# Fitting a nanobody to a greasy helix beside a basic pocket

The difficulty with this site is that it asks for two kinds of chemistry at once. One part is a helical surface lined with small, oily side chains, which suits apolar contacts. Right next to it is a pocket crowded with lysine, arginine and histidine, which suits acids. A few acidic residues sit between and around them, so a side chain that is slightly misplaced can meet the wrong partner.

The target is a phosphatase PAP2 family protein from Sphingomonas; enzymes of this family remove phosphate groups from their substrates. The binder is a nanobody, which grips with three loops, CDR1 to CDR3. Everything below, structures and binding effects alike, was calculated on a computer and never measured at the bench. Both chains are numbered straight through from the first residue shown, not by an antibody scheme.

Target sequence: MAAGTMSLAMTAPANASPASWDRASSIARTGIVSFSLGLPAAKGDWSGLKQDTLALGATAVITEGLKLVSHEQRPDGSDDHSFPSGHTSISFAAAAGIEQRYGWKLGLPAHLAAAFVGLARVEANKHHLHDVVIGAAIGEAAGLLLAHKRRHAHNAPLGAGFSIVF

Starting nanobody: QVQLQESGGGLVQAGGSLRLSCAASGSIDGFDGMGWYRQAPGKQREFVAISLLVFTIYAGSVKGRFTISRDNAKNTVYLQMNSLEPEDTAVYYCNVLSDDGRYWGQGTQVTVSA

Co-folded model of the target and the binder:
């Protein structure tokens, strides 16, 4: 079973270079985000696509803003824009969006992949662990708040089985 | 690492237009903010515009006259500058802020004559 053998051999190399970890984190981040947008698009879930897109955008803006005002040196010494981790924040926003729209059976693997992204950033020497933890918190909160589905809020007939969210 | 190559600067009369380009090489994708800053003689470098995912953000002084756009397939950001005024004279710098680092181009001179 050649396909199964290849899949089982895909564990990350224990001695992979920081550059290899950086590439792996970018591939995984892109995969999670692509799935978070592609699935609602394929299902015609326009509301889900808009919510997930907004969560990703808000996460990106918050993360970039915090990098510009914080001056934390990276573990590899390359600059002082370490806090917080952008790969991690965007990956967790995508994972939270998947879970909010489609349940834990898809959400759990997405969060595991997002956790791998965070660990890969530490192994790439681009971020401290706290950069990753806070990045994850930012992304998760954005996904939970912005991808959260709300009931119909405009002035629909009251008392006809509708709930109005206040 | 990311390397940035600007082009499109030059001399133009007031009221004219220029289009700046910045091509990025290396590990960059649509999750990295790409944008423009400028530095006029004797002044500090100032923000002009940024493209980040689905958002574009402009400095107030250029809003309505400048348009940033981005081609993610080419990792290239553009700045369309219309209705140029002598006060727009500056060295324009491409900037990328990625999760891996912050990168600057060499700059391209834009000169607007009366």
């Amino acid at each position: 079973m050649a396909a199964g053998t290849m899949s089982l051999a895909m564990t990350a190399p224990a001695n992979a270079s920081p550059a290899s970890w950086d590439r792996a984190s970018s591939i995984a981040r892109t995969g999670i985000v692509s799935f978070s947008l592609g699935l609602p698009a394929a299902k015609g879930d326009w509301s889900g696509l808009k919510q997930d897109t907004l969560a990703l955008g808000a996460t990106a803006v918050i993360t970039e803003g915090l990098k510009l005002v914080s001056h934390e040196q990276r573990p590899d010494g390359s600059d002082d824009h370490s806090f917080p981790s952008g790969h991690t924040s965007i990956s967790f926003a995508a994972a939270a969006g998947i879970e909010q729209r489609y349940g834990w059976k898809l959400g759990l693997p997405a969060h595991l992949a997002a956790a791998f992204v965070g660990l890969a950033r530490v192994e790439a020497n681009k971020h401290h662990l706290h950069d990753v933890v806070i990045g994850a918190a930012i992304g998760e909160a954005a996904g939970l708040l912005l991808a959260h589905k709300r009931r119909h809020a405009h002035n629909a007939p009251l008392g006809a089985g509708f709930s109005i969210v206040f | 690492q990311v390397q940035l190559q600007e082009s499109g600067g030059g001399l133009v009369q007031a009221g004219g237009s220029l289009r700046l380009s910045c091509a990025a090489s290396g590990s960059i994708d649509g999750f990295d903010g790409m944008g423009w800053y400028r530095q006029a003689p004797g002044k500090q470098r100032e923000f002009v515009a940024i493209s980040l995912l689905v958002f574009t953000i402009y400095a107030g002084s250029v809003k309505g006259r400048f348009t940033i756009s981005r081609d993610n397939a080419k990792n290239t950001v553009y700045l369309q500058m219309n209705s140029l005024e002598p006060e727009d004279t500056a060295v324009y710098y491409c900037n990328v802020l990625s999760d891996d680092g912050r990168y600057w181009g060499q700059g391209t001179q834009v000169t607007v004559s009366a």

## CDR1 and the tip of CDR3

The first candidate combined Asp29→Glu/Leu53→Phe/Asp100→Gly/Gly101→Arg. In the starting design, the binder's Asp29 formed a salt bridge with the target's Arg29, and Leu53 packed against Ala60. Asp100 paired with Arg121 and lay along Lys126, though uncomfortably near the acid Asp22, while Gly101 only grazed Arg74 and Asp79. The candidate is expected to be a much weaker binder, and no dependable placement emerged for it. Trading an acid for a glycine and adding an arginine near a basic pocket probably hurt, but four swaps together can't be separated.

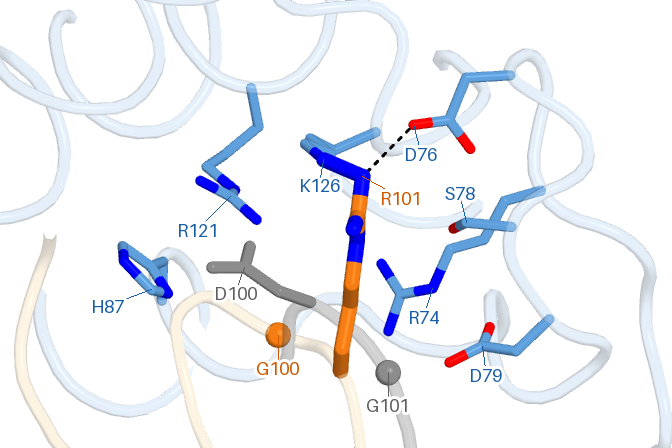
Close-up of Asp100→Gly and Gly101→Arg, old side chains gray, new ones orange, and target residues including Arg74, Asp79, Arg121 and Lys126 in blue. Throughout, dashed lines are the polar contacts of just the one model drawn; a bond that most other predictions lack is treated as absent in the text.

Next came Phe31→Val alone, again on the starting design. Phe31, in CDR1, lay across the target's Arg29, Thr30, Val33 and Ile90. Predicted binding was much weaker, and the model gave no trustworthy pose. Valine is oily too, so the likely loss is the size and flat aromatic face that covered those four residues.

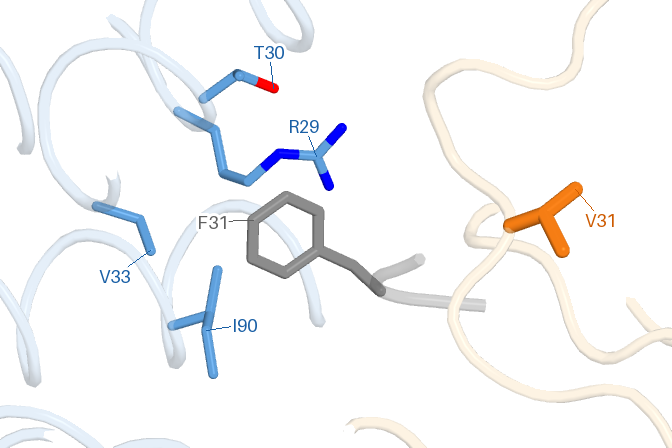
Close-up of Phe31→Val, laid onto the earlier design's pose, with target residues Arg29, Thr30, Val33 and Ile90.

Gly101→Asp was tried by itself at the tip of CDR3, where the glycine made only slight contact with Arg74 and Asp79. Computed binding went down, and the new contacts couldn't be read reliably. One plausible reason is that an added acid there lies close to the target's own Asp79.

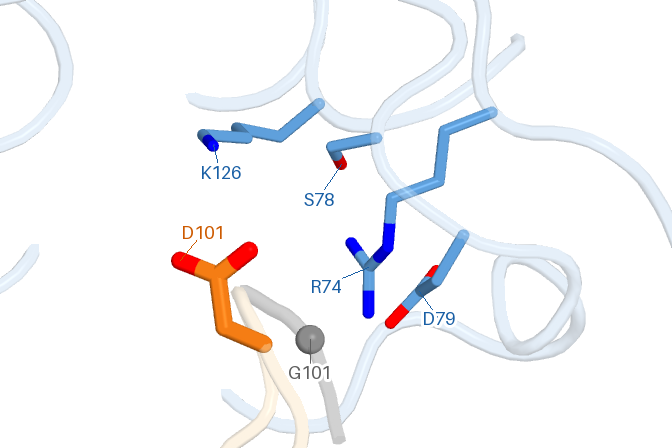
Close-up of Gly101→Asp, with target residues Arg74, Ser78, Asp79 and Lys126.

Asp99→Ser went to the centre of the basic pocket. The binder's Asp99 made salt bridges with Lys67 and Arg121, and its side chain hydrogen-bonded to His87, His127 and the backbone of Gly86 and His87. Its own backbone also bonded to Arg74, Arg121 and His127. This candidate scored far below the working design, without a usable pose. Serine is polar but uncharged, so it could not have kept the salt bridges.

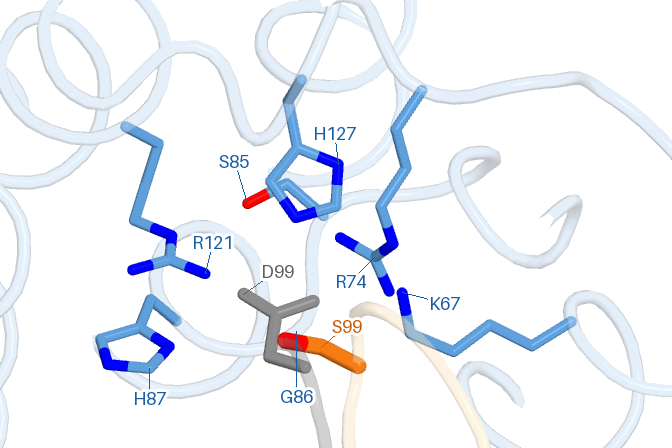
Close-up of Asp99→Ser, laid onto the earlier design's pose, with target residues including Lys67, Arg74, His87, Arg121 and His127.

Another four-part candidate carried Gly33→Ala/Leu52→Ile/Asp100→Asn/Gly101→Arg. Gly33 barely reached the target's Glu64, Leu52 packed on Ala60, Val61 and Glu64, and Asp100 and Gly101 had the contacts already described. It is expected to be a much weaker binder, again with no clear pose. Asparagine removes the charge that paired with Arg121, which may have contributed, but the bundle doesn't show which swap did the damage. The working design was still the starting one.

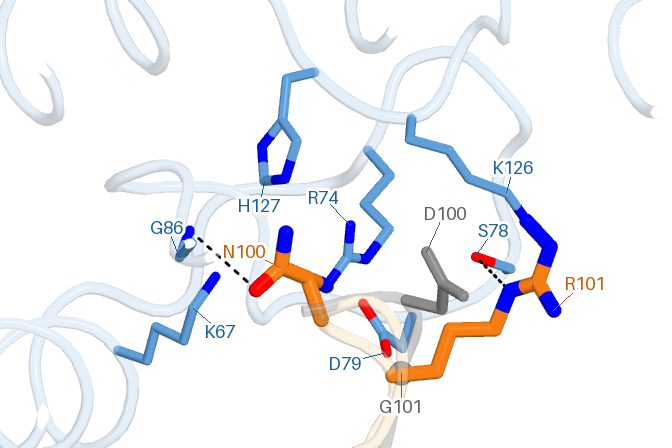
Close-up of Asp100→Asn and Gly101→Arg, with target residues including Lys67, Arg74, Asp79, Lys126 and His127.

## The Glu64 edge and the CDR1–CDR2 face

Leu97→Val trimmed a CDR3 side chain that packed on the target's Glu64 and Leu68. Predicted binding was stronger, so Val97 was carried forward. The valine kept its contact with Glu64 but let go of Leu68. Perhaps less oily bulk beside a charged glutamate was an advantage.

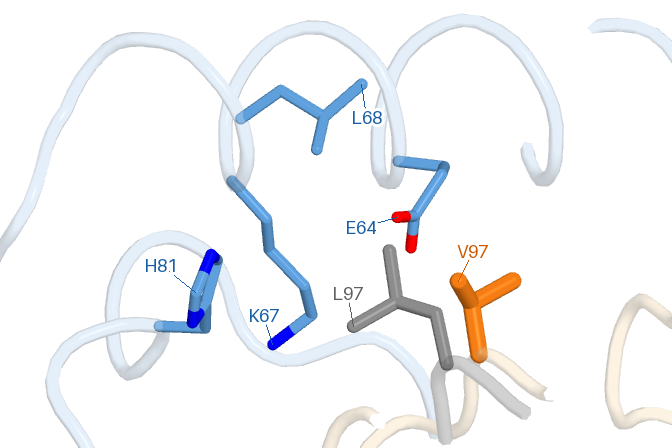
Close-up of Leu97→Val, with target residues Glu64, Lys67, Leu68 and His81.

On top of Val97, the next candidate added Gly30→Ile/Phe31→Tyr/Leu52→Ile/Thr56→Leu. Phe31 still covered Arg29, Thr30, Val33 and Ile90, and Leu52 packed on Ala60 and Val61; Gly30 and Thr56 had no steady contact. Computed binding went up, and all four swaps joined the working design. Tyr31 kept Arg29, Val33 and Ile90 and gained a hydrogen bond to Arg29. Ile30 brushed Leu37, Ile52 rested on Val61, and the binder's Leu56 touched nothing steadily. The unchanged Leu53 shifted from Ala60 to the target's Leu56 and Gly57, while Asp99 stopped packing on His127. Tyrosine's ring plus a polar group suits an oily patch beside an arginine, but the gain belongs to the set.

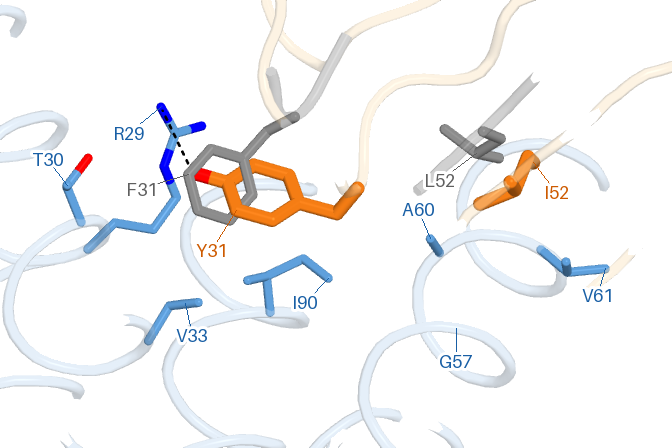
Close-up of Phe31→Tyr and Leu52→Ile, with target residues including Arg29, Val33, Gly57, Val61 and Ile90.

Gly33→Ala then tested a CDR1 position that had no steady target contact in the new working design. This candidate is expected to be a much weaker binder. Ala33 had no steady contact either, so the interface doesn't explain the drop. The extra methyl group may have disturbed the binder's own loops, though that is only a guess.

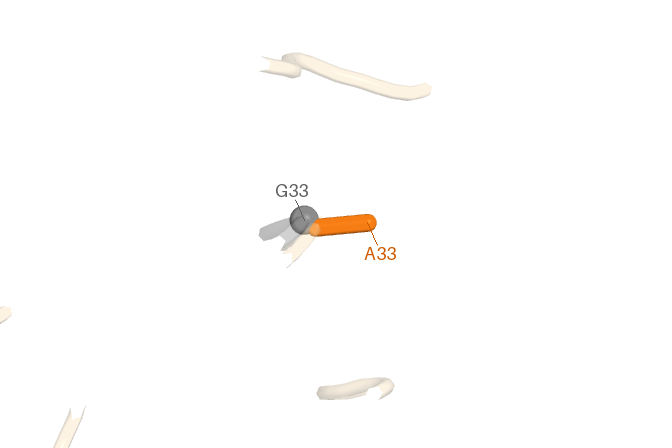
Close-up of Gly33→Ala, where no target residue is close enough to be drawn.

## CDR3 between the pocket and Glu64

Asp99→Pro returned to the basic pocket. Asp99 still bridged Lys67 and Arg121, and its side chain still bonded to His87, His127 and the backbone of Gly86 and His87. Predicted binding was much weaker, and the pose could not be trusted. Proline has neither a charge nor a polar side chain, so it could replace none of those side-chain interactions.

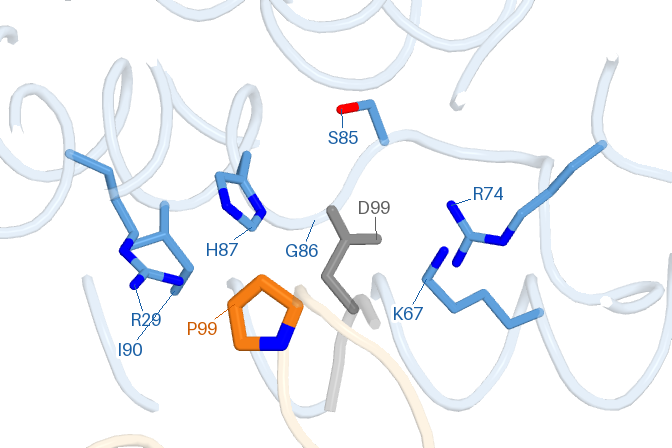
Close-up of Asp99→Pro, with target residues including Lys67, Arg74, Gly86 and His87.

Val97→Leu restored the original leucine in the improved background, where Val97 packed on Glu64. The candidate scored below the working design. Leu97 packed on Glu64 as well, so the contact list alone doesn't account for the loss, but the result agrees with the earlier hint that less bulk is favored here.

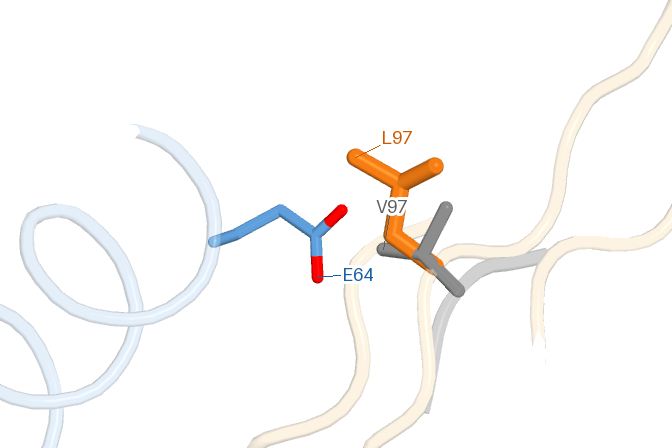
Close-up of Val97→Leu, with target residue Glu64.

A broader candidate, Ile30→Gly/Tyr31→Phe/Ile52→Gln/Val97→Leu, undid three earlier swaps and put a new residue at position 52. At stake were Ile30's light touch on Leu37, Tyr31's hydrogen bond and packing, Ile52's hold on Val61 and Val97's contact with Glu64. It is expected to be a much weaker binder, with no reliable pose. A polar glutamine facing Val61 is a reasonable suspect, but the swaps were not separated.

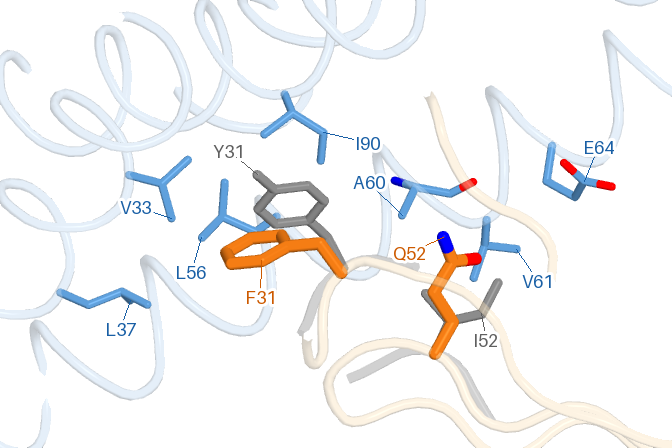
Close-up of Tyr31→Phe and Ile52→Gln, laid onto the earlier design's pose, with target residues including Val33, Ala60, Val61, Glu64 and Ile90.

Asp99→Trp put a large aromatic where the pocket-binding acid had been. Computed binding was about level with the working design, which therefore kept Asp99. The model had moved the nanobody to a different pose, with Trp99 packing on the target's His130, Val133 and Ile134 and its backbone hydrogen-bonding to His130. Tryptophan suits that oilier spot, but the result says little about what the original pocket tolerates.

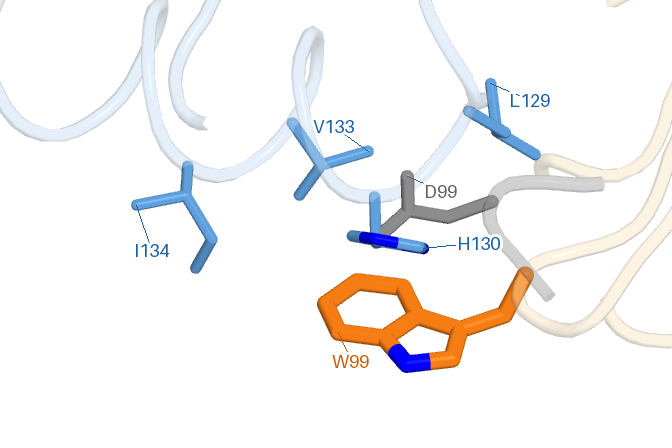
Close-up of Asp99→Trp, with the old binder laid onto the new pose and target residues Leu129, His130, Val133 and Ile134.

## The helical face and its borders

Phe55→Leu tested CDR2, where Phe55 packed on the target's Leu54, Gly57, Ala58 and Val61. Predicted binding was much weaker, and no pose held up. Leucine is oily as well, so the probable loss is the breadth of the aromatic ring across this patch.

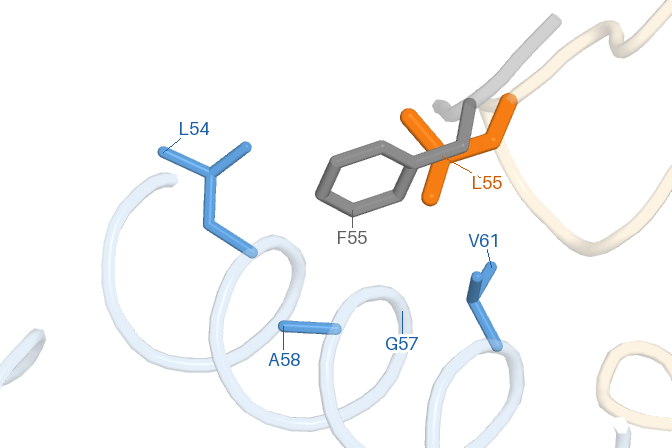
Close-up of Phe55→Leu, with target residues Leu54, Gly57, Ala58 and Val61.

Ile30→Phe enlarged the residue that only brushed Leu37. Computed binding went down, even though Phe30 packed on both Val33 and Leu37 and Asp99 gained a salt bridge with Arg74. The contacts don't explain this result; they show only that a longer contact list need not mean stronger predicted binding.

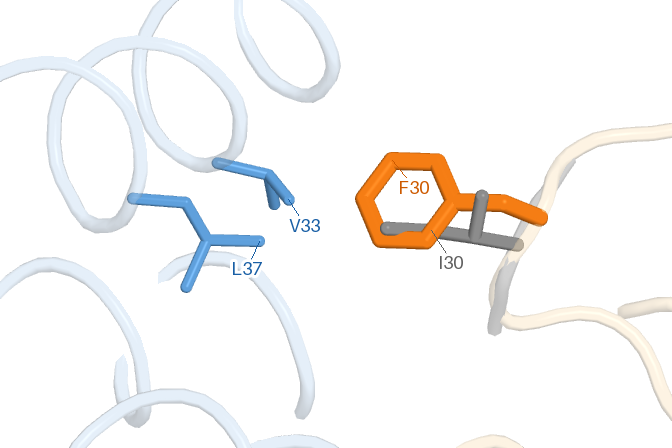
Close-up of Ile30→Phe, with target residues Val33 and Leu37.

Asp100→Trp replaced the acid that paired with Arg121 while sitting near the like-charged Asp22. The candidate scored far below the working design, with no settled pose. Tryptophan would remove the clash of charges with Asp22 but also the salt bridge, and the lost pairing probably mattered more.

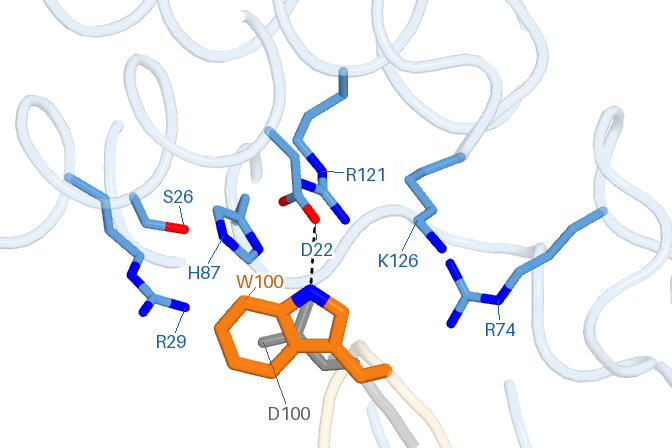
Close-up of Asp100→Trp, with target residues including Asp22, Arg74, Arg121 and Lys126.

Asp29→Ile/Tyr31→Leu/Leu53→Glu/Phe55→Val changed both CDR1 and CDR2. These residues supplied the salt bridge and hydrogen bond to the target's Arg29, the cover over Val33 and Ile90, and the packing on Leu56, Gly57 and their neighbours. It is expected to be a much weaker binder, and its pose was unclear. Losing both aromatics and placing an acid on an oily patch fits that outcome, though no single swap can be blamed.

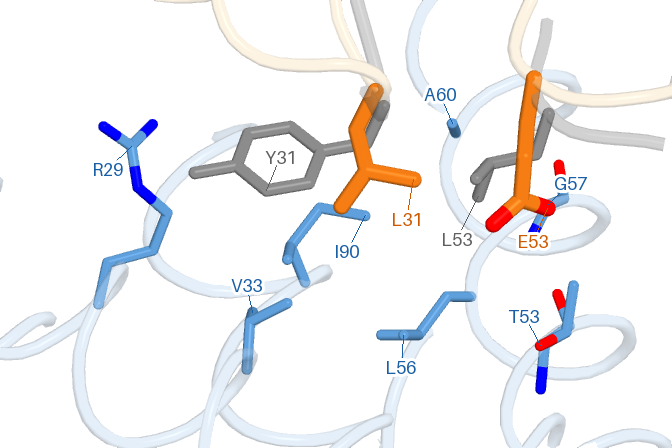
Close-up of Tyr31→Leu and Leu53→Glu, with target residues including Arg29, Val33, Leu56, Gly57 and Ile90.

Val97→Gly removed the rest of the side chain that packed on Glu64. Predicted binding was stronger, and Gly97 entered the working design. Gly97 barely met Glu64, but Ile50 and Ile52 in CDR2 now packed on it. Removing bulk at position 97 may have let them move closer.

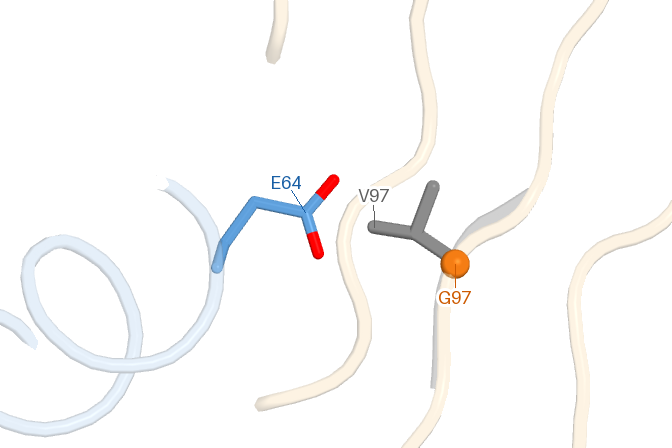
Close-up of Val97→Gly, with target residue Glu64.

## The finished design

That candidate was the overall best. It carried Gly30→Ile/Phe31→Tyr/Leu52→Ile/Thr56→Leu/Leu97→Gly relative to the start, and is expected to be a much stronger binder than the starting nanobody.

Final nanobody: QVQLQESGGGLVQAGGSLRLSCAASGSIDIYDGMGWYRQAPGKQREFVAISILVFLIYAGSVKGRFTISRDNAKNTVYLQMNSLEPEDTAVYYCNVGSDDGRYWGQGTQVTVSA

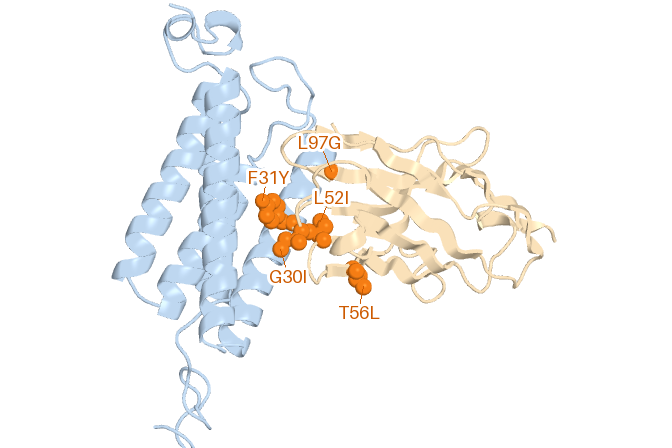
The whole final complex, target pale blue and binder pale orange, with the side chains that differ from the start as orange spheres.

## What this target wants from a binder

The predictions favor an acid at position 99, facing Lys67, Arg121 and His87. Serine and proline both fared much worse there, and tryptophan held level only by moving elsewhere. Position 100 also seems to need its acid for Arg121: tryptophan alone was much worse, and glycine and asparagine appeared only in losing sets.

On the helical face, positions 31 and 55 favor aromatics. Valine at 31 and leucine at 55 were each much worse alone. Tyrosine at 31 looks promising beside Arg29, but arrived with other swaps. Apolar residues at 52 and 53 match the surface around Ala60, Val61 and Leu56, though neither position was tested alone. The same caution applies to the acid at 29, which pairs with the target's Arg29.

Near Glu64, position 97 favored less bulk, with valine above leucine and glycine above valine. Glycine also looks best kept at 33, where even alanine was costly, and at 101, where aspartate was worse and arginine appeared only in losing sets. At 30, isoleucine was favored over phenylalanine. Above all, the predictions advise against removing the acids from the basic pocket, shrinking the aromatics on the helix, or adding bulk just to gain contacts.